# A nanobody against tubulin-specific chaperone A, mutation by mutation

The starting design is a 122-residue nanobody (VHH) that lies against a helical face of its target, tubulin-specific chaperone A from Carpediemonas membranifera. All structures and binding effects described here come from computation, and none has been measured at the bench.

Target sequence: MEKQLKIKLGVVKRTTKDVYSYHKEVEEETAKLPSFTDEFKIKQQKESIAESKLMVRDSKKRLGTALAELKAMVSDNIAVETSEDGAEVKKAIKEAEEAIAME

Starting nanobody: QVQLQESGGGSVQAGGSLKLSCAASGRTSKFREMGWFRQAPGQDREFVATIDRDGDTEYADSVKGRFTISRDNAKNTGYLQMNSLKPEDTAVYYCAASSFLAGGIVEGYDYWGQGTQVTVSS

Modelled complex:
Amino acid sequence: MEKQLKIKLGVVKRTTKDVYSYHKEVEEETAKLPSFTDEFKIKQQKESIAESKLMVRDSKKRLGTALAELKAMVSDNIAVETSEDGAEVKKAIKEAEEAIAME
Amino acid sequence: QVQLQESGGGSVQAGGSLKLSCAASGRTSKFREMGWFRQAPGQDREFVATIDRDGDTEYADSVKGRFTISRDNAKNTGYLQMNSLKPEDTAVYYCAASSFLAGGIVEGYDYWGQGTQVTVSS
């Protein structure tokens, strides 16, 4: 039980970082696009932006699944609320929900 | 097809240094994380170090302070600088990569190299 909680918590925390990382990449690559004048480099940059956008969508989907599994485990085990891990779990859930909601 | 190719392995005396490289070839990939693992004969594959695209790193306790992981995103290449090498560092070293953070968990890595031998003599 406690090991499975830490595993699922870890997946949620890492996947939350993936969402933010790919979202930041989309923003940075899009901001750079007007600076390119070479047709080949413009095409490469557009393709890179499109790939990063797919990674945002996919990472949010992965996070949603991982978050649901973590929530189900917490809901079934009231002892988690009184453990040292309880505050960390609540923080991770809040951060994951914020990442999924990010536009 | 993405392929990972390690290089830089070899033999060195205890206290010496080696730098491993891992070059990705094939289609362009957005590796979120690159990592290094090692495996001595008869042992399980052991986590050594990871680095994400933003430069955040993690190390196994056994190598902290001696090994440094880095990456060059433009070249799709990762590096492992190994200093103060000890005989117990002797292993085949594998490069790994993933589109998502795997956290040093072997099953989370999508791509693996064939390995490079590192041998540290007393």
């Amino acid at each position: 039980m406690e090991k499975q909680l830490k595993i699922k918590l870890g997946v949620v925390k890492r996947t939350t970082k993936d969402v933010y990382s790919y979202h930041k990449e989309v923003e940075e690559e899009t901001a750079k696009l007007p600076s390119f004048t070479d047709e080949f480099k413009i095409k490469q940059q557009k393709e890179s932006i499109a790939e990063s956008k797919l990674m945002v969508r996919d990472s949010k989907k992965r996070l949603g699944t991982a978050l649901a599994e973590l929530k189900a485990m917490v809901s079934d085990n009231i002892a988690v609320e009184t453990s040292e891990d309880g505050a960390e779990v609540k923080k991770a859930i809040k951060e994951a929900e914020e990442a999924i909601a990010m536009e | 097809q993405v392929q990972l190719q390690e290089s830089g392995g070899g033999s060195v005396q205890a206290g010496g240094s080696l730098k491993l490289s891992c070059a990705a070839s094939g289609r362009t990939s957005k590796f979120r994380e690159m990592g290094w693992f090692r495996q001595a004969p008869g042992q399980d594959r052991e986590f050594v170090a990871t680095i994400d695209r933003d430069g955040d790193t993690e190390y196994a306790d056994s190598v902290k302070g001696r090994f440094t992981i880095s990456r060059d995103n433009a070249k799709n290449t990762g590096y492992l600088q190994m200093n103060s090498l000890k005989p117990e560092d002797t292993a085949v070293y594998y490069c790994a990569a993933s589109s998502f953070l795997a956290g040093g968990i072997v099953e989370g890595y999508d791509y693996w190299g064939q390995g490079t031998q590192v041998t540290v003599s007393s």

Residues are numbered sequentially along each chain, without an antibody numbering scheme. In CDR1, the binder's Lys30 forms salt bridges with the target's Glu25 and Glu29, hydrogen-bonds to Ser48, Ser52 and, through a backbone bond, Tyr22, and rests against Glu51. Binder Arg32 pairs with target Asp18. In CDR2, binder Arg53 and Asp56 pair with target Glu25 and Lys17, respectively. In CDR3, Ser99 makes a backbone hydrogen bond to target Tyr22, while the binder's Phe100 and Leu101 lie on either side of target Asp18.

Every mutation is in the binder, and each variant is built on and compared with the incumbent, the best design so far.

## p.Ile105Gln

Ile105, in CDR3, only grazes the target's Arg14. Replacing it with glutamine leaves predicted affinity essentially unchanged, and the starting design stays. Gln105 brushes target Ile7, Val11 and Arg14, while binder Arg32 loses its packing against target Ser21. Such glancing contacts probably contribute little.

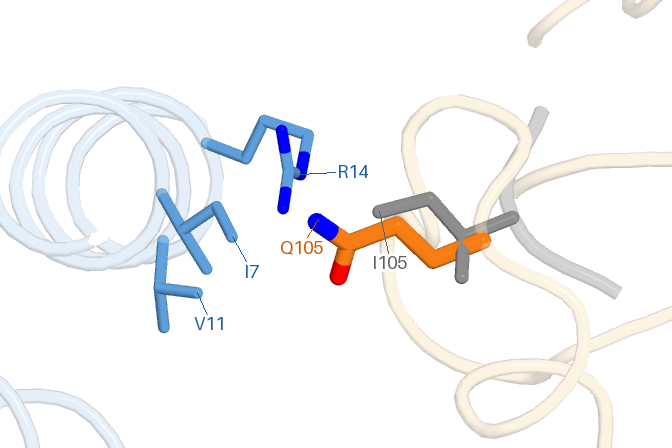
The p.Ile105Gln site near target Ile7, Val11 and Arg14, with the old side chain gray, the new one orange and target residues blue. These views use one predicted model apiece and draw its polar contacts as dashes; the discussion ignores those that don't recur across predictions.

## p.Arg53Lys/p.Phe100Asp

Arg53 forms a salt bridge with target Glu25, and Phe100 nestles among target Asp18, Tyr22, Asp58, Ser59 and Arg62. The predicted effect of changing both is strongly negative, and no reliable binding mode emerges. Lysine preserves the charge, whereas aspartate trades a ring for a carboxylate at a site already flanked by acids. That makes position 100 the likelier cause, though the pair cannot prove it.

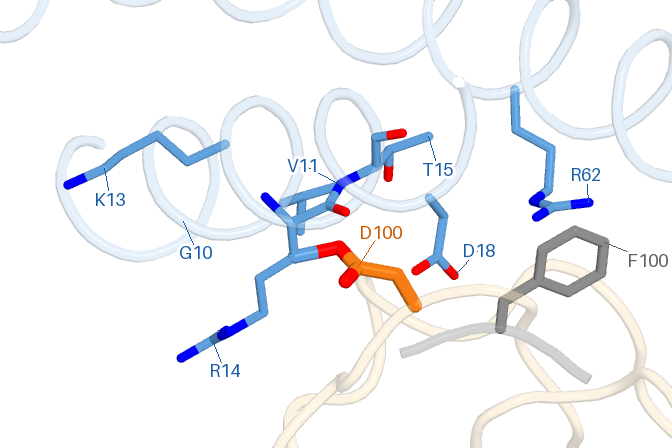
Close-up of p.Phe100Asp with target residues including Arg14, Asp18 and Arg62.

## p.Leu101Phe

Leu101 lies along target Arg14, Lys17 and Asp18, with a backbone hydrogen bond to Asp18. With phenylalanine here, predicted affinity is lower. The model cannot place this variant with confidence, so the reason is a guess: a rigid ring may follow the helix surface less well than leucine.

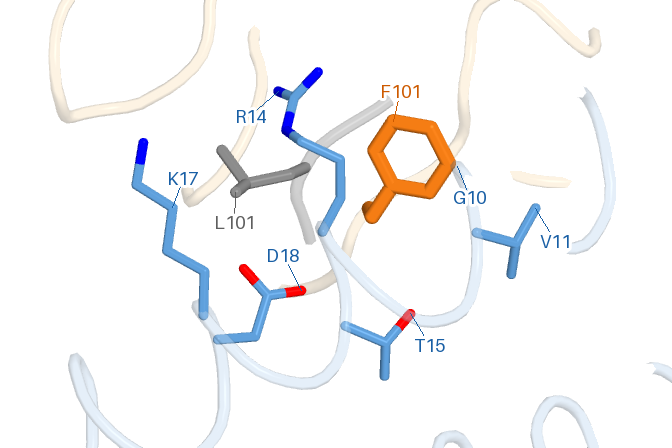
The p.Leu101Phe site beside target Arg14, Lys17 and Asp18.

## p.Phe100Leu

Leucine replaces the ring that sits between target Tyr22, Arg62 and their neighbors. The predicted effect is negative, and the binder's placement becomes uncertain. Leucine is hydrophobic too, but presumably lacks the breadth to span this site.

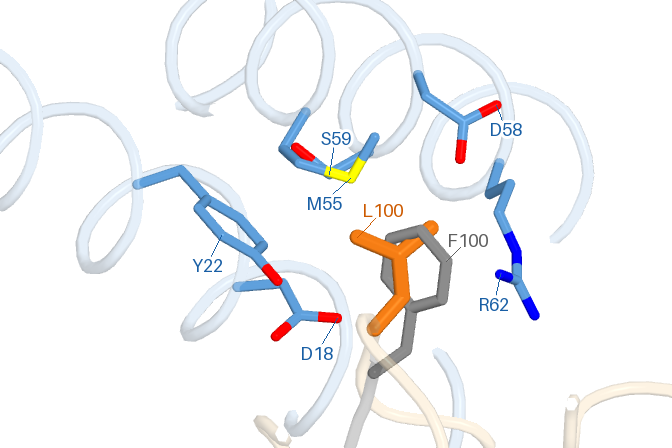
Close-up of p.Phe100Leu among target Asp18, Tyr22, Met55, Asp58, Ser59 and Arg62.

## p.Leu101Val

This mutation shortens the side chain resting on target Arg14, Lys17 and Asp18. Predicted affinity comes out lower, again without a dependable structure. Valine branches close to the backbone and may not reach the hydrocarbon stems of the target's arginine and lysine.

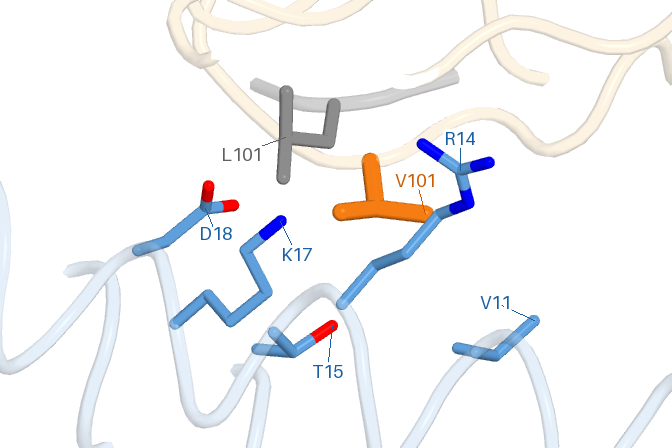
The p.Leu101Val site with target Val11, Arg14, Thr15, Lys17 and Asp18.

## p.Arg32Gln

Arg32, in CDR1, makes a salt bridge with target Asp18, hydrogen-bonds to Ser21 and leans against Ser21 and Tyr22. With glutamine in its place, predicted affinity is much higher, and this variant becomes the incumbent.

Gln32 hydrogen-bonds to both Asp18 and Ser21 and still touches Tyr22. A salt bridge is not automatically an asset, because charged groups must shed water to form it. The shorter, neutral amide plausibly satisfies the same partners at less cost.

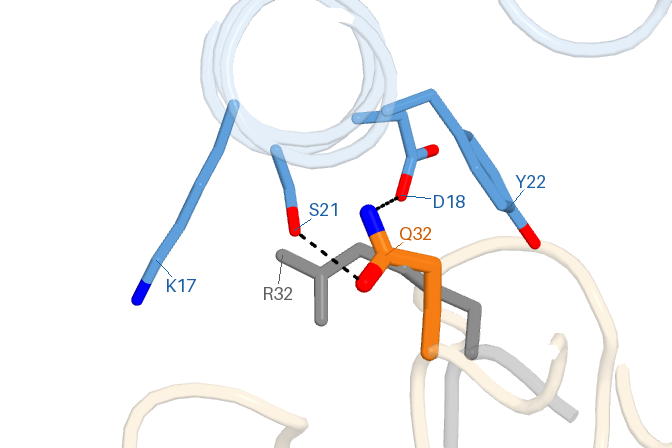
Close-up of p.Arg32Gln with target Lys17, Asp18, Ser21 and Tyr22.

## p.Asp54Asn/p.Leu101Thr

Asp54, in CDR2, has only faint contact with target Lys17 and Lys24, while Leu101 covers Arg14, Lys17 and Asp18. Together these mutations have a strongly negative predicted effect and leave no trustworthy pose. Losing a negative charge near lysines could matter, as could the shorter, more polar side chain at 101. Their shares cannot be separated.

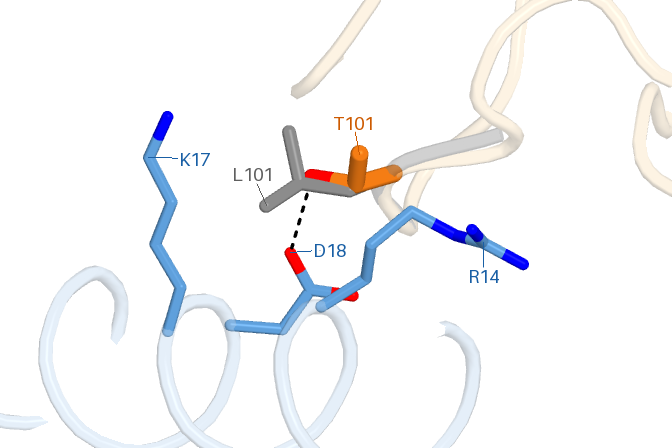
The p.Leu101Thr site facing target Arg14, Lys17 and Asp18.

## p.Phe100Ser

In the incumbent, Phe100 touches target Met55 as well as Asp18, Tyr22, Asp58, Ser59 and Arg62. Serine gives a much lower predicted affinity, and the complex is no longer modelled convincingly. So small a side chain probably leaves most of the site empty.

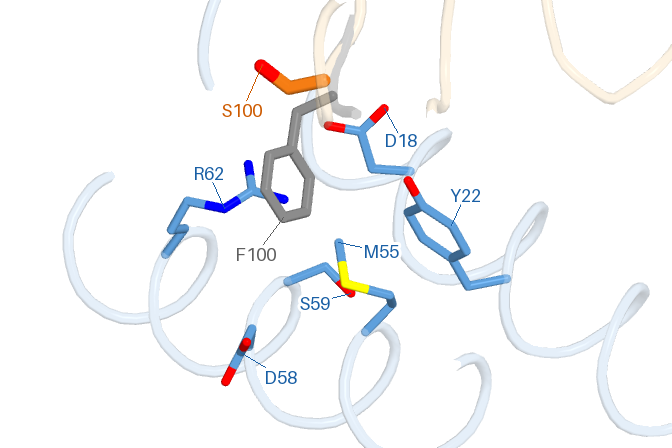
Close-up of p.Phe100Ser with target Asp18, Tyr22, Met55, Asp58, Ser59 and Arg62.

## p.Phe100Arg/p.Leu101Asn

Both hydrophobic residues around target Asp18 become polar here: Phe100, which reaches to Tyr22 and Arg62, and Leu101, which reaches to Arg14 and Lys17. The predicted effect is sharply negative.

Arg100 retains contact only with target Arg62, bringing like charges together. Asn101 touches Arg14 and makes backbone hydrogen bonds to Arg14 and Asp18, and binder Gln32 settles against Asp18. The added contacts apparently cannot offset the repulsion and lost packing.

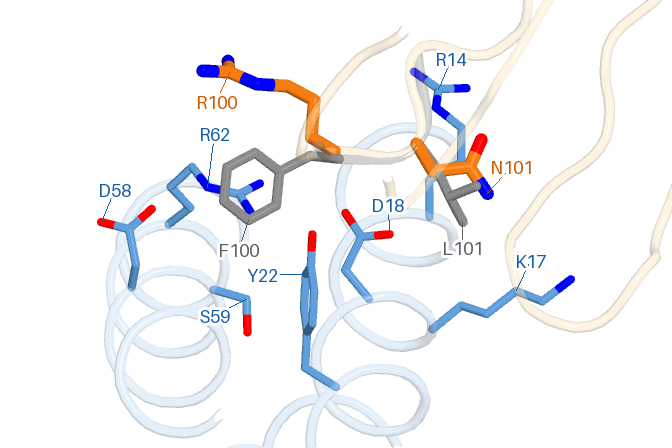
The p.Phe100Arg/p.Leu101Asn sites with target residues including Arg14, Asp18, Tyr22 and Arg62.

## p.Leu101Asn

Asparagine alone now replaces the leucine lying over target Arg14, Lys17 and Asp18. Predicted affinity is lower, though by less than with the preceding pair, suggesting that Arg100 adds its own penalty.

Asn101 keeps the Arg14 contact and the backbone bond to Asp18 but no longer packs against Lys17 or Asp18. Elsewhere, binder Gln32 loses its hydrogen bond to Asp18, Phe100 its contact with Asp58, and Lys30 its packing against Ser48. Leucine's nonpolar surface seems to help seat the wider interface.

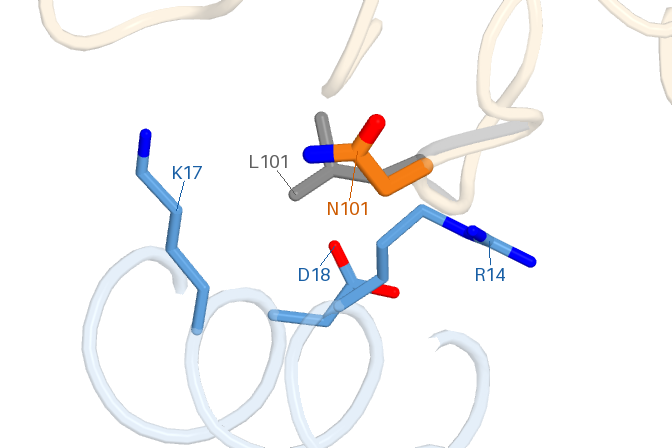
Close-up of p.Leu101Asn next to target Arg14, Lys17 and Asp18.

## p.Val106Glu

Val106, in CDR3, makes no lasting contact with the target. The predicted effect of glutamate is about neutral, so the incumbent stands. Glu106 also stays clear of the target, which probably explains why a new charge is tolerated.

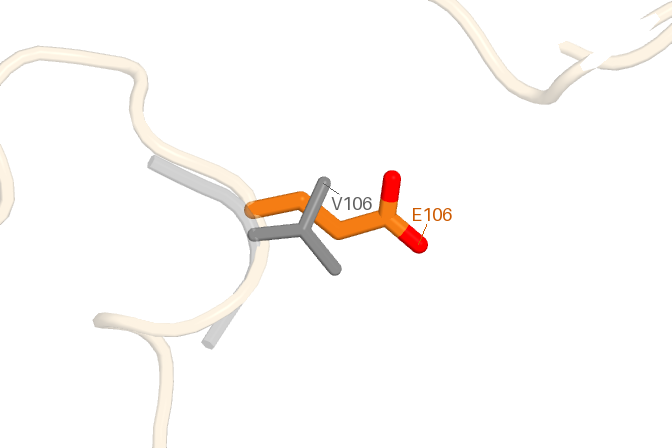
Close-up of p.Val106Glu, with no target residue near enough to draw.

## p.Phe100Leu with Gln32 present

Leucine again replaces Phe100, whose ring in this background spans the site from target Asp18 and Tyr22 to Met55 and Arg62. This time predicted affinity is much lower. Leu100 holds on to Asp18 and Arg62 but loses Tyr22, Met55, Asp58 and Ser59, supporting the idea that the site needs a broad ring.

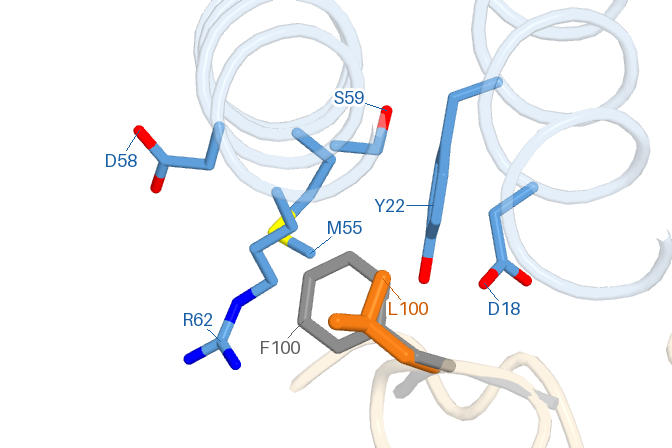
The p.Phe100Leu site surrounded by target Asp18, Tyr22, Met55, Asp58, Ser59 and Arg62.

## p.Leu101Phe/p.Gly103Phe

Two rings enter CDR3, replacing Leu101 over target Arg14, Lys17 and Asp18, and Gly103, which just skims Arg14. The result is a large negative predicted effect.

Phe101 touches the same residues as leucine but lacks the backbone bond to Asp18. Phe103 meets target Val11 and Arg14, and binder Asp54 gains a salt bridge with Lys17. More contact need not mean a better fit: the added bulk may distort the loop, although either mutation could be responsible.

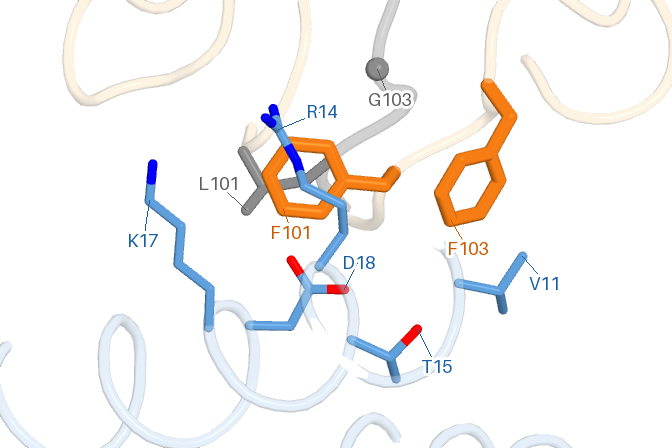
Close-up of p.Leu101Phe/p.Gly103Phe with target Val11, Arg14, Thr15, Lys17 and Asp18.

## p.Asp56Tyr/p.Phe100Met

Asp56 pairs with target Lys17, and Phe100 fills the site bordered by Tyr22, Met55 and Arg62. Predicted affinity is far lower for this variant, which has no well-defined pose. It gives up a salt bridge and exchanges a flat ring for a flexible chain, and both may contribute.

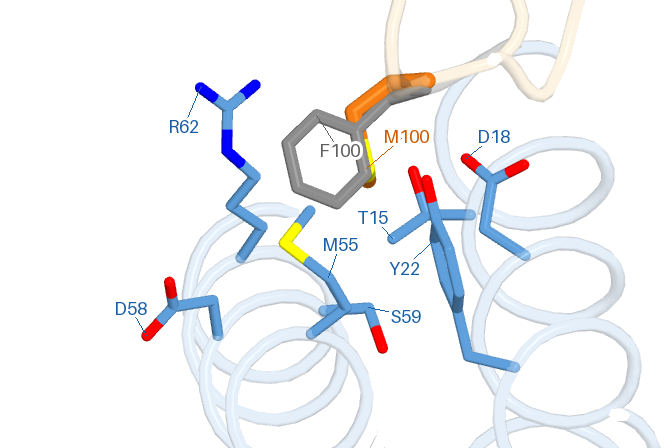
The p.Phe100Met site with target residues including Asp18, Tyr22, Met55 and Arg62.

## p.Gly104Pro/p.Val106Ile

Neither Gly104 nor Val106, both in CDR3, touches the target consistently. The predicted effect of this pair is positive, and both mutations join Gln32 in the new incumbent.

Pro104 lightly brushes target Arg14, and Ile106 remains out of contact. Binder Asp54 gains a salt bridge with target Lys17, while Lys30 loses packing against Ser48. Proline may stiffen the loop in a useful shape, but neither mutation is tested alone, so the credit belongs to the pair.

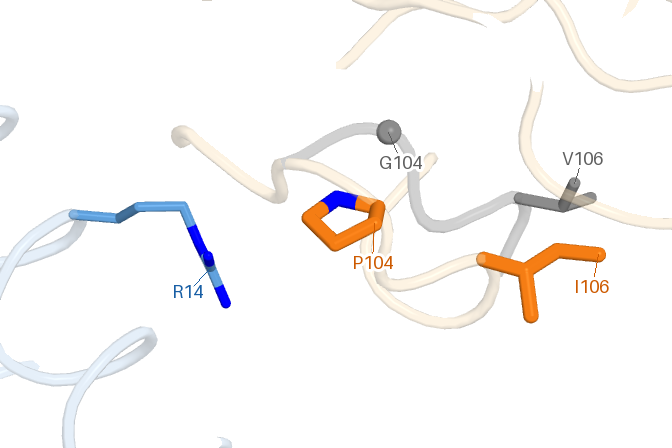
Close-up of p.Gly104Pro/p.Val106Ile with target Arg14.

## p.Phe31Leu

Phe31 sits in CDR1 between the interface residues Lys30 and Gln32, with no persistent target contact of its own. Leucine here yields a much higher predicted affinity, and the variant takes over as incumbent.

Leu31 does not engage the target either. Binder Arg53 gains a hydrogen bond to target Ser21, while Lys30 and Gln32 lose packing against target Glu25 and Tyr22, respectively. These shifts do not readily explain so large a gain. The smaller side chain may let the neighboring loops settle differently.

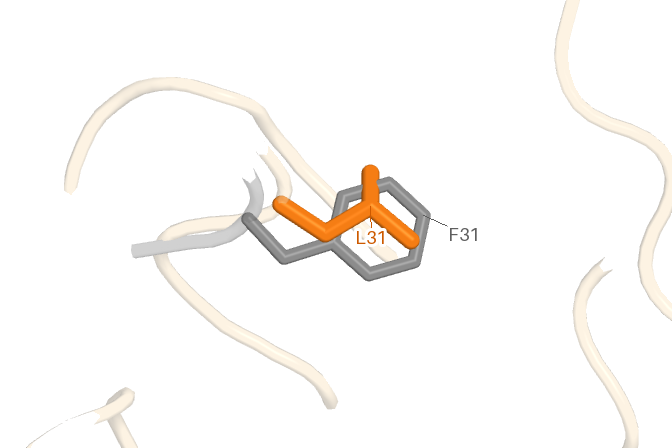
Close-up of p.Phe31Leu, which has no target residue close enough to show.

## p.Leu101Trp

The largest aromatic side chain replaces Leu101 on target Arg14, Lys17 and Asp18. Its predicted effect is strongly negative, and the incumbent is retained. Trp101 keeps the backbone bond to Asp18 but lies against Val11 and Arg14, giving up packing with Lys17 and Asp18. Binder Phe100 also loses Asp18, suggesting that the bulky ring displaces its neighbor.

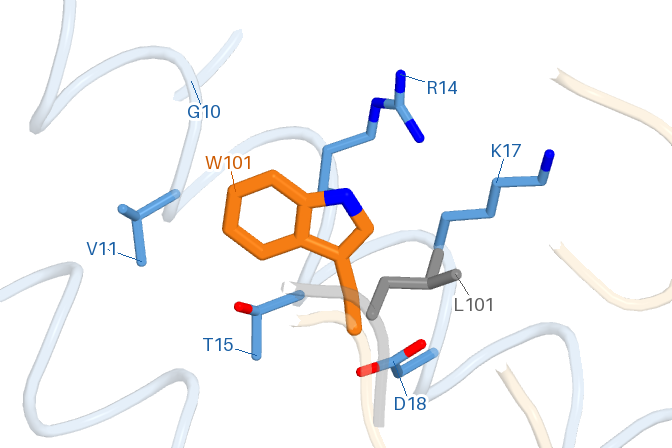
The p.Leu101Trp site with target residues including Val11, Arg14, Lys17 and Asp18.

## The resulting design and what the target wants

The best design overall carries p.Phe31Leu/p.Arg32Gln/p.Gly104Pro/p.Val106Ile. Its predicted affinity is much higher than that of the start, and its interface is modelled with confidence.

Final nanobody: QVQLQESGGGSVQAGGSLKLSCAASGRTSKLQEMGWFRQAPGQDREFVATIDRDGDTEYADSVKGRFTISRDNAKNTGYLQMNSLKPEDTAVYYCAASSFLAGPIIEGYDYWGQGTQVTVSS

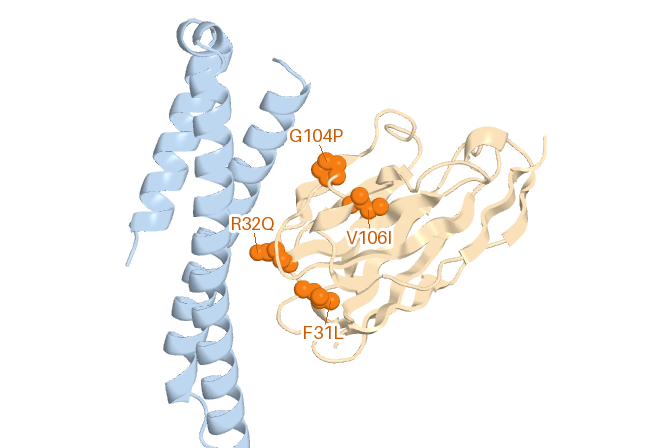
The whole final complex, with the target pale blue, the binder pale orange and side chains that differ from the start shown as orange spheres.

The predictions favor a hydrophobic pair in CDR3: a broad aromatic ring at binder position 100, among target Asp18, Tyr22, Met55, Asp58, Ser59 and Arg62, and leucine at 101, along Arg14, Lys17 and Asp18. Backbone hydrogen bonds from binder Ser99, Leu101 and Ala102 to target Tyr22, Asp18 and Arg14 accompany them. At position 32, the predictions prefer a neutral amide to arginine for bonding with target Asp18 and Ser21.

Complementary charges surround this center. Binder Asp52, Asp54 and Asp56 gather around target Lys17, while binder Arg27 meets target Glu51, Lys30 meets Glu25 and Glu29, and Arg53 meets Glu25 and Ser21. None is mutated alone, so their individual worth is unknown.

The predictions argue against smaller or charged side chains at 100, and against shorter, polar or aromatic ones at 101. They tolerate polar residues at 105 and 106. Finally, they favor Leu31 and the Pro104/Ile106 pair, loop residues that have little or no contact with the target and may serve by positioning those that do.